Side-chain choices in a minibinder against an MSP domain-containing protein

The target is an MSP domain-containing protein from Pseudomonadota.

Target sequence, possibly a single domain: MHEAKGKFDYGLAGLLSSDNRADLAPLTMAAGQPVASGDYTLSSGGYYRIDINADGSQELGLSGGDFFRAIWVNEIVVNGIEIRPTGVHSLEFDEAGTASISFVAILPGRYTLSIPGARGDTQRAVFTIR

Starting binder sequence: MTDDELRADLRRSAPRYSTAELERVASLARYFIVRRAEQEASGEVEDSPEELAYLRDVTSRFRIQLAYVEAELERRQ

Computed backbone of the complex, before any changes:
Amino acid sequence: MHEAKGKFDYGLAGLLSSDNRADLAPLTMAAGQPVASGDYTLSSGGYYRIDINADGSQELGLSGGDFFRAIWVNEIVVNGIEIRPTGVHSLEFDEAGTASISFVAILPGRYTLSIPGARGDTQRAVFTIR
Amino acid sequence: MTDDELRADLRRSAPRYSTAELERVASLARYFIVRRAEQEASGEVEDSPEELAYLRDVTSRFRIQLAYVEAELERRQ
Repeated sequence: MHEAKGKFDYGLAGLLSSDNRADLAPLTMAAGQPVASGDYTLSSGGYYRIDINADGSQELGLSGGDFFRAIWVNEIVVNGIEIRPTGVHSLEFDEAGTASISFVAILPGRYTLSIPGARGDTQRAVFTIR
Repeated sequence: MTDDELRADLRRSAPRYSTAELERVASLARYFIVRRAEQEASGEVEDSPEELAYLRDVTSRFRIQLAYVEAELERRQ
């Protein structure tokens, strides 16, 4: 179970600080493993970080254009490189590694991140923003 | 935190942030405000009055934050 209330009651000094961030249970990109261990519930305006861990067992992507359009990505970190995108369409993991995404939840709704072409419950992560 | 407490915090803290940090917060605030305005204009029916009140409160706080951040950025020009 991954209900996380982002902290949202700080002024500018705390808005994008780690003290105001909730760390979410990670996503897993590994053959034969569920993408998420449970569903996520987020608060609109909340600030979160989620790690996506790939073991390199196969090349896997994560697609969820509606989800990425419903959040504001503060940064993506890969191997110490901090990326500040204007938008994210999808991610692809060709090798073992971790991408860390820090973001603010924006639009209420129910969204999925899924492996392209996959249809099973274990091949997707479900996010509800309230 | 009340709106007055938020304003007091912003008056104290905005001058202490780097220009880059202020620009990031402005980007976030503008994105939130614009996306909510688009959602409300679309005519989608919200599920509850409580949800709408919460969302309007969050939007109002981003407007306050944006005003102070923009004022500080303008002062630095």

Every structure here, and every gain, loss or tie, is computed rather than measured.

Problem. How is binding affected by p.Arg35Tyr, in the binder's second helix?

Solution. Negatively, by prediction. Arginine hydrogen-bonds to the backbone of target Arg69, despite their like charges, and touches Leu107. Tyrosine gives up the bond and lies against target Ile106, Leu107 and Pro108, while binder Gln39 and Leu55 lose their contacts there. The starting design remains the current lead.

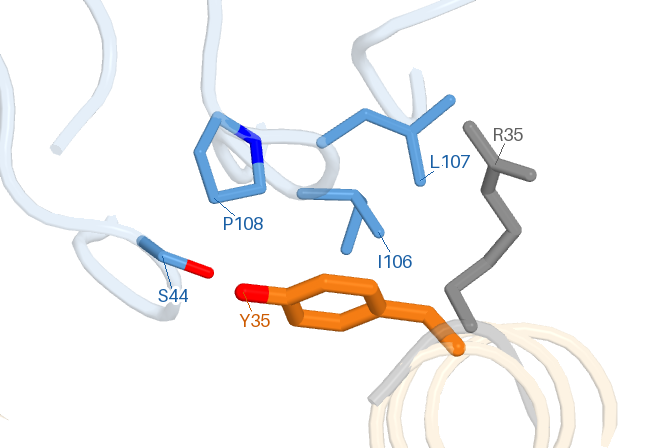
The mutation p.Arg35Tyr, old side chain gray and new orange, with target Ile106, Leu107 and Pro108 in blue. In every panel, a dashed line is a polar contact in that particular model; a bond that most other predictions lack is treated as absent in the text.

Problem. Were the binder to carry p.Arg35Trp instead, how would it fare against the current lead?

Solution. Likely far worse. Tryptophan meets target Ile106 and Leu107 but forfeits the bond to Arg69. A bulky ring may suit this position poorly, even with hydrophobic neighbors.

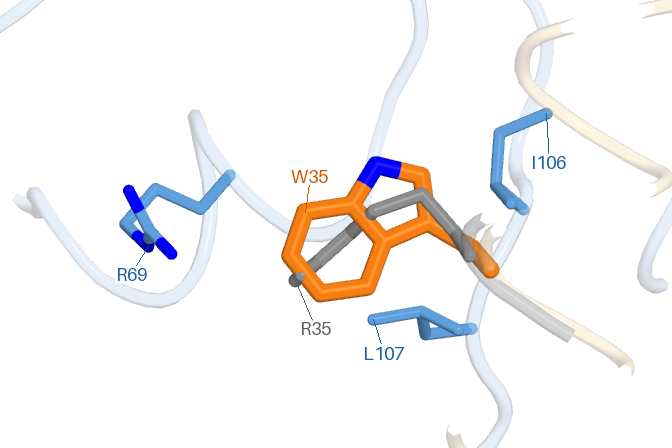
The mutation p.Arg35Trp, with target Arg69, Ile106 and Leu107.

Problem. After p.Phe32Tyr, in the second helix, does the binder hold the target more or less avidly?

Solution. More avidly, the prediction suggests. Phenylalanine rests against target Gly45 and Ile106. Tyrosine keeps the Ile106 contact and hydrogen-bonds to target Ser44, so its added hydroxyl plausibly explains the gain. This design becomes the current lead.

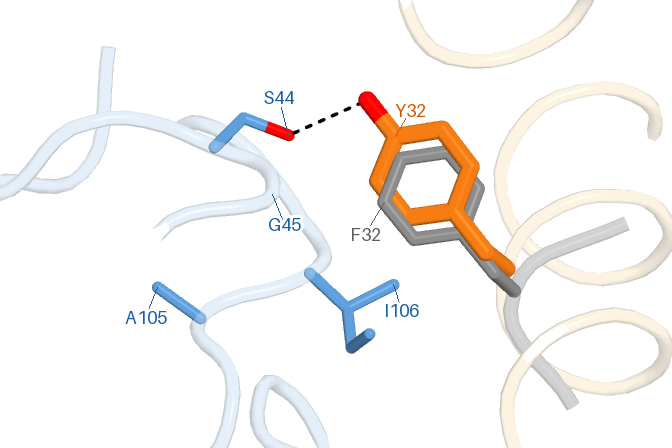
The mutation p.Phe32Tyr, with target Ser44, Gly45 and Ile106.

Problem. How does p.Tyr31Ile, one residue earlier, alter the interaction?

Solution. It leaves the predicted interaction about the same. Isoleucine retains contact with target Trp72 but loses Ile106 and tyrosine's hydrogen bond to the Arg69 backbone. Binder Arg24 gains contacts with target Trp72 and Asn74, perhaps compensating. Tyr31 stays.

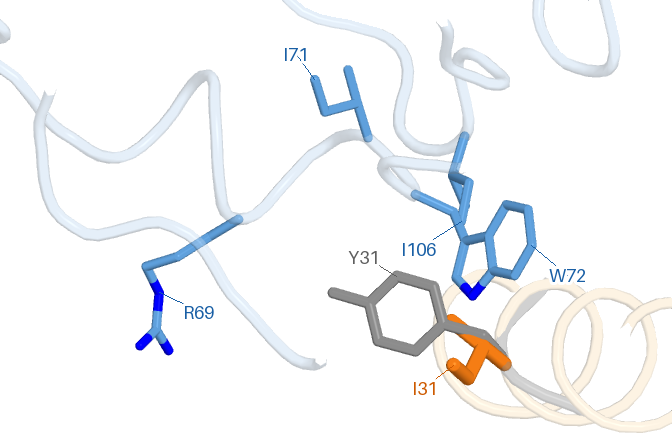
The mutation p.Tyr31Ile, with target Arg69, Trp72 and Ile106.

Problem. How is binding affected by p.Arg61Phe, in the third helix?

Solution. Hardly at all, as modelled. Arginine touches target Tyr10, whereas phenylalanine reaches Phe8 and Leu15. The exchange seems roughly even, and the current lead keeps Arg61.

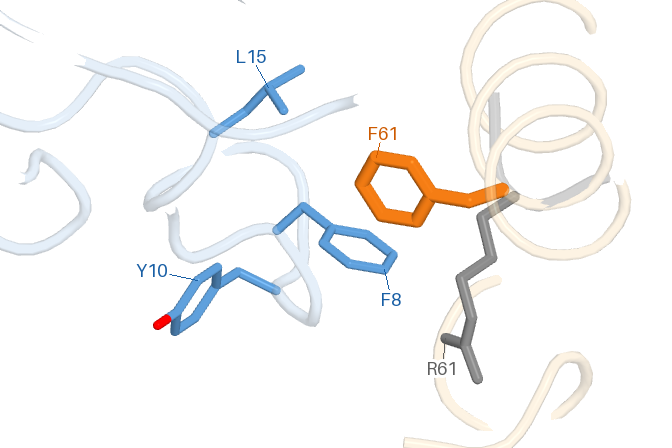
The mutation p.Arg61Phe, with target Phe8, Tyr10 and Leu15.

Problem. Were the second helix to carry p.Arg24Phe, how would the binder fare?

Solution. Likely far worse than the current lead. Arginine hydrogen-bonds to target Asn74 and lies against Arg84. Phenylalanine removes that pairing of like charges and contacts target Leu16, Trp72 and Asn74, but cannot make the hydrogen bond. Binder Ser27 also loses its bond to target Trp72. Added packing apparently cannot replace the polar contacts.

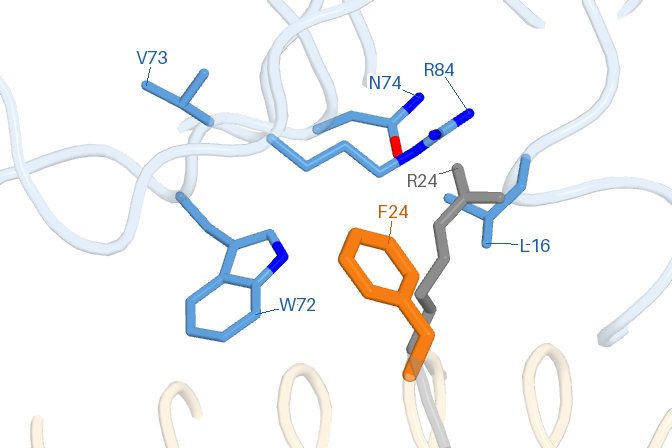
The mutation p.Arg24Phe, with target Leu16, Trp72, Asn74 and Arg84.

Problem. After p.Arg35Glu, does the binder bind more or less avidly?

Solution. Apparently neither; predicted binding looks unchanged. Glutamate keeps contact with target Leu107 and loses the Arg69 backbone bond, so losing that bond need not be costly. Its flexibility, or a charge opposite to that of Arg69, may make up the difference. The current lead retains Arg35.

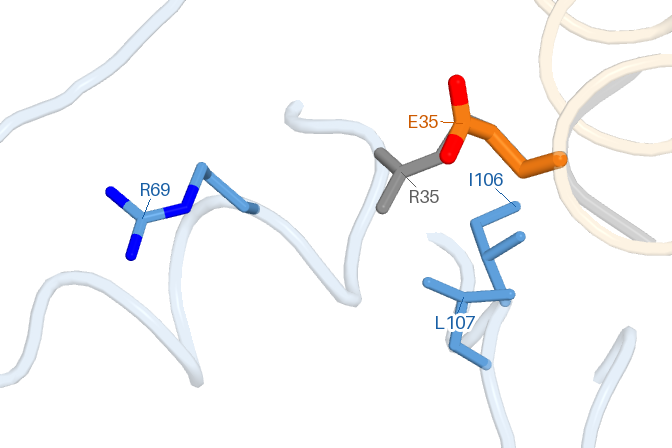
The mutation p.Arg35Glu, with target Arg69, Ile106 and Leu107.

Problem. How does p.Gln39Phe, farther along the second helix, alter the interaction?

Solution. The computed interaction is diminished. Glutamine touches target Leu107 and hydrogen-bonds to the Pro108 backbone. Phenylalanine contacts both residues but has no polar group to offer that backbone, which may explain the loss.

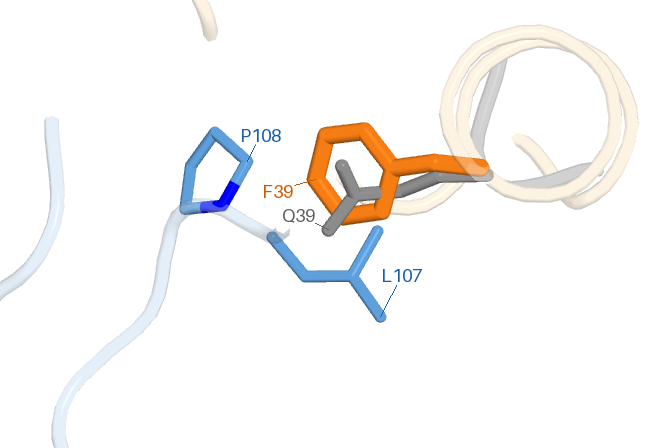
The mutation p.Gln39Phe, with target Leu107 and Pro108.

Problem. How is binding affected by p.Ser27Val, in the same helix?

Solution. It isn't, really, according to the prediction. Serine's hydrogen bond to target Trp72 gives way to nonpolar contact with the same residue. Tryptophan offers both a polar NH and a broad ring, so either partner may serve. Ser27 stays.

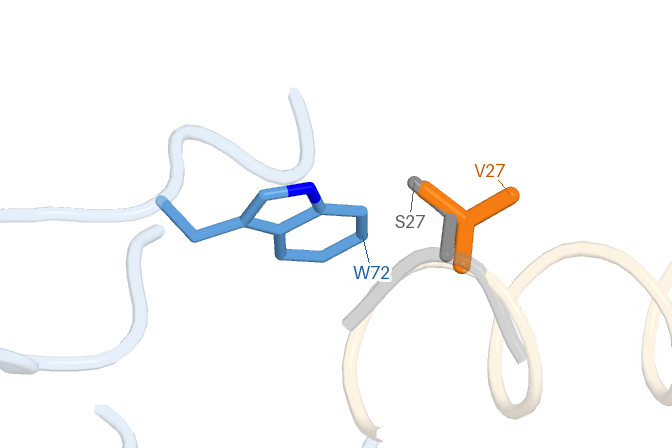
The mutation p.Ser27Val, with target Trp72.

Problem. Were the binder to carry p.Val25Ile, also in the second helix, how would it fare?

Solution. Likely on par with the current lead. Valine nestles against target Leu12 and Leu15, while the larger isoleucine makes no lasting target contact. Binder Phe62 picks up Leu15, possibly offsetting this. The mutation is not carried forward.

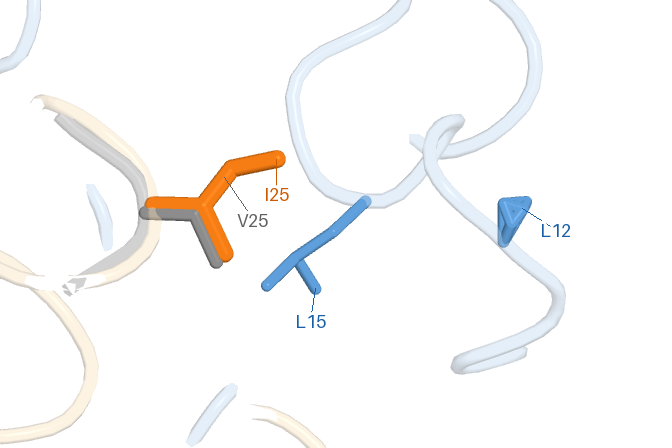
The mutation p.Val25Ile, with target Leu12 and Leu15.

Problem. After p.Arg35Val, is the target bound more or less avidly?

Solution. Less avidly, as computed. Valine contacts target Ile106 and Leu107 without arginine's bond to Arg69, and binder Tyr17 and Ser27 lose hydrogen bonds too. Since valine is small, bulk alone cannot explain this position. A flexible, charged side chain, like arginine or glutamate, seems preferred.

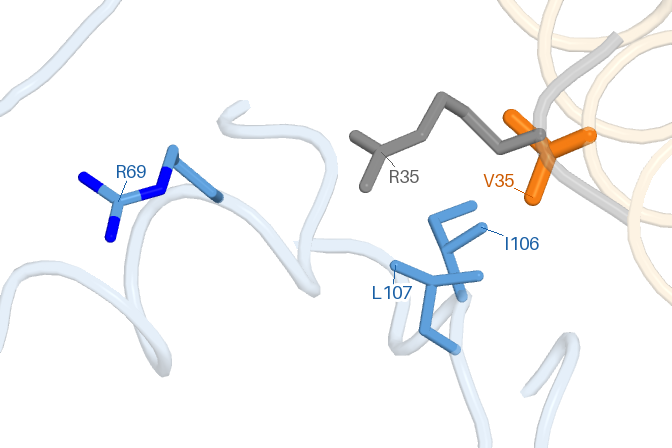
The mutation p.Arg35Val, with target Arg69, Ile106 and Leu107.

Problem. What does p.Tyr31Leu do to the interaction?

Solution. It leaves the modelled interaction essentially unaltered. Like isoleucine, leucine stays against target Trp72 while giving up Ile106 and the Arg69 backbone bond. Binder Arg35 now reaches Ile106. The aromatic ring appears dispensable, though the current lead keeps it.

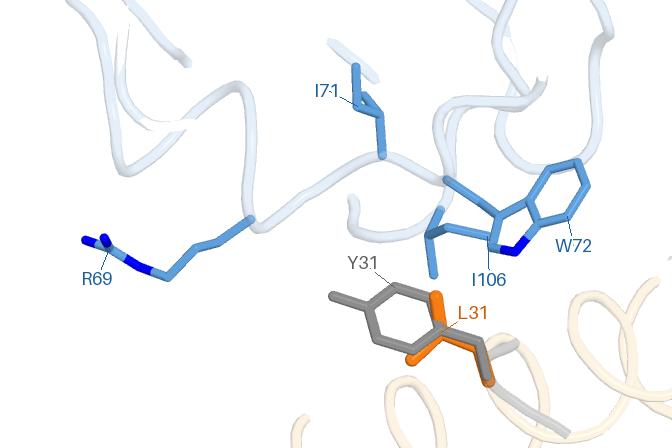
The mutation p.Tyr31Leu, with target Arg69, Trp72 and Ile106.

Problem. How is binding affected by p.Leu28Phe, in the second helix?

Solution. Very negatively, the prediction says. Both side chains touch target Leu15, Trp72 and Val104. With phenylalanine, however, binder Asp9 and Tyr17 lose hydrogen bonds to the target's Leu12 backbone, and binder Ser27 loses its bond to Trp72. The larger ring may wedge the surfaces apart.

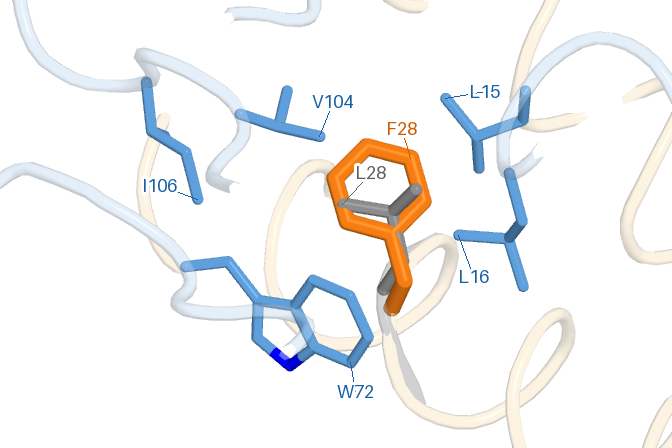
The mutation p.Leu28Phe, with target Leu15, Trp72 and Val104.

Problem. Were the binder to carry p.Arg24Gly, how would it compare with the current lead?

Solution. It would likely do worse. Glycine only grazes target Trp72, losing arginine's contact with Arg84 and hydrogen bond to Asn74, and it may also loosen the helix. Phenylalanine lacks the same bond, which suggests that the bond matters.

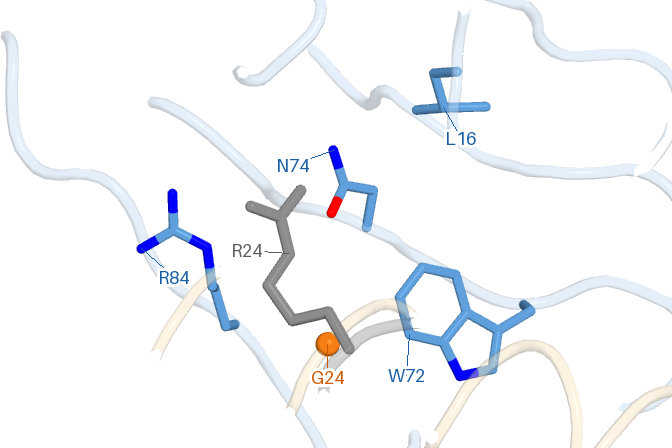
The mutation p.Arg24Gly, with target Trp72, Asn74 and Arg84.

Problem. After p.Leu10Ser, in the first helix, does the binder bind more or less avidly?

Solution. More avidly, by prediction. Serine touches target Leu12, as leucine does. Binder Ser13 now reaches target Ala13 and binder Val69 reaches target Leu12, although binder Leu28 loses target Leu15. The smaller side chain may let this target loop settle closer. This design becomes the current lead, with Tyr32 retained.

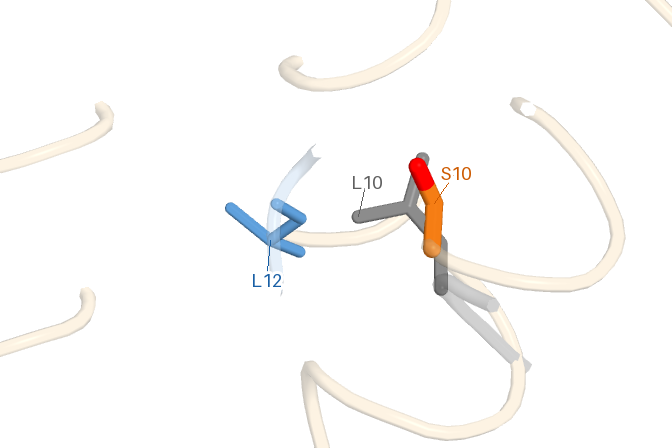
The mutation p.Leu10Ser, with target Leu12.

Problem. How does the neighboring p.Asp9Glu alter the interaction?

Solution. The predicted interaction barely changes. Both acids touch target Gly11 and hydrogen-bond to the backbone of Leu12 and Ala13. Glutamate's extra length adds packing against Leu12 without evident benefit, so Asp9 stays.

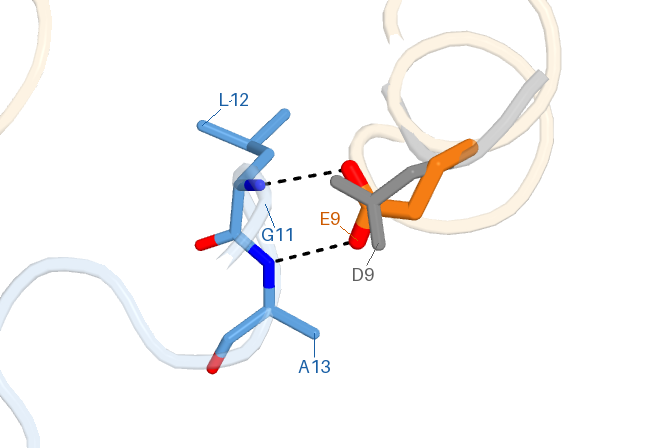
The mutation p.Asp9Glu, with target Gly11, Leu12 and Ala13.

Problem. How is binding affected by p.Tyr31Asp?

Solution. Scarcely, as modelled. Aspartate keeps contact with target Trp72 and Ile106 but loses the Arg69 backbone bond. Binder Arg35 gains a bond to the target's Ile71 backbone and contact with Ile106, perhaps balancing the loss. The mutation is not kept.

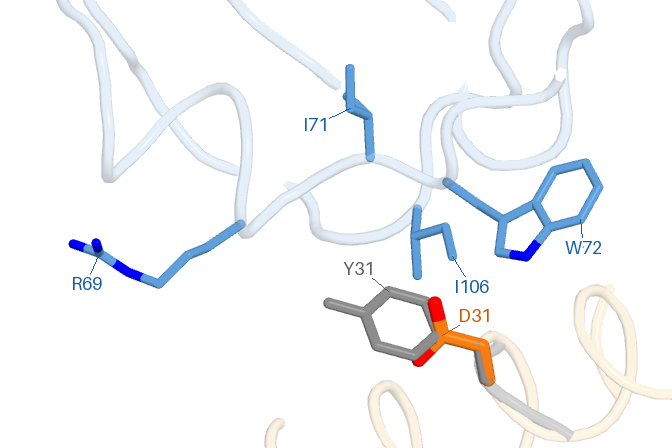
The mutation p.Tyr31Asp, with target Arg69, Ile71, Trp72 and Ile106.

The best design overall carries p.Leu10Ser/p.Phe32Tyr. It ranks far above the start in the predictions, and its interface is modelled with confidence.

Final sequence: MTDDELRADSRRSAPRYSTAELERVASLARYYIVRRAEQEASGEVEDSPEELAYLRDVTSRFRIQLAYVEAELERRQ

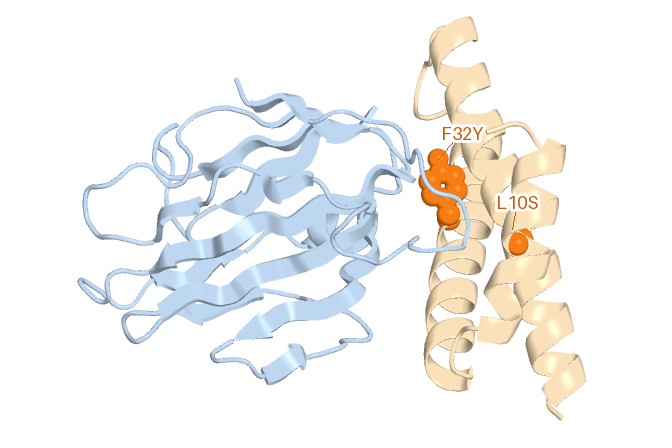
The whole final complex, target pale blue and binder pale orange, with side chains that differ from the start as orange spheres.

What, then, does this target want? The predictions favor a second helix that covers target Trp72, Val104, Ile106 and Leu107 while making hydrogen bonds around them. That means leucine at binder position 28, tyrosine at 32 for target Ser44, arginine at 24 for target Asn74, glutamine at 39 for the target's Pro108 backbone, and a flexible, charged residue at 35. Facing the target's Leu12 loop, they favor serine over leucine at binder position 10 and accept either acid at 9.

Binder position 31 tolerates varied chemistry, and 25, 27 and 61 each tolerate the one alternative tried. The predictions disfavor phenylalanine at 24, 28 or 39, glycine at 24, and tyrosine, tryptophan or valine at 35. Even beside hydrophobic target residues, a larger or greasier side chain often weakens predicted binding.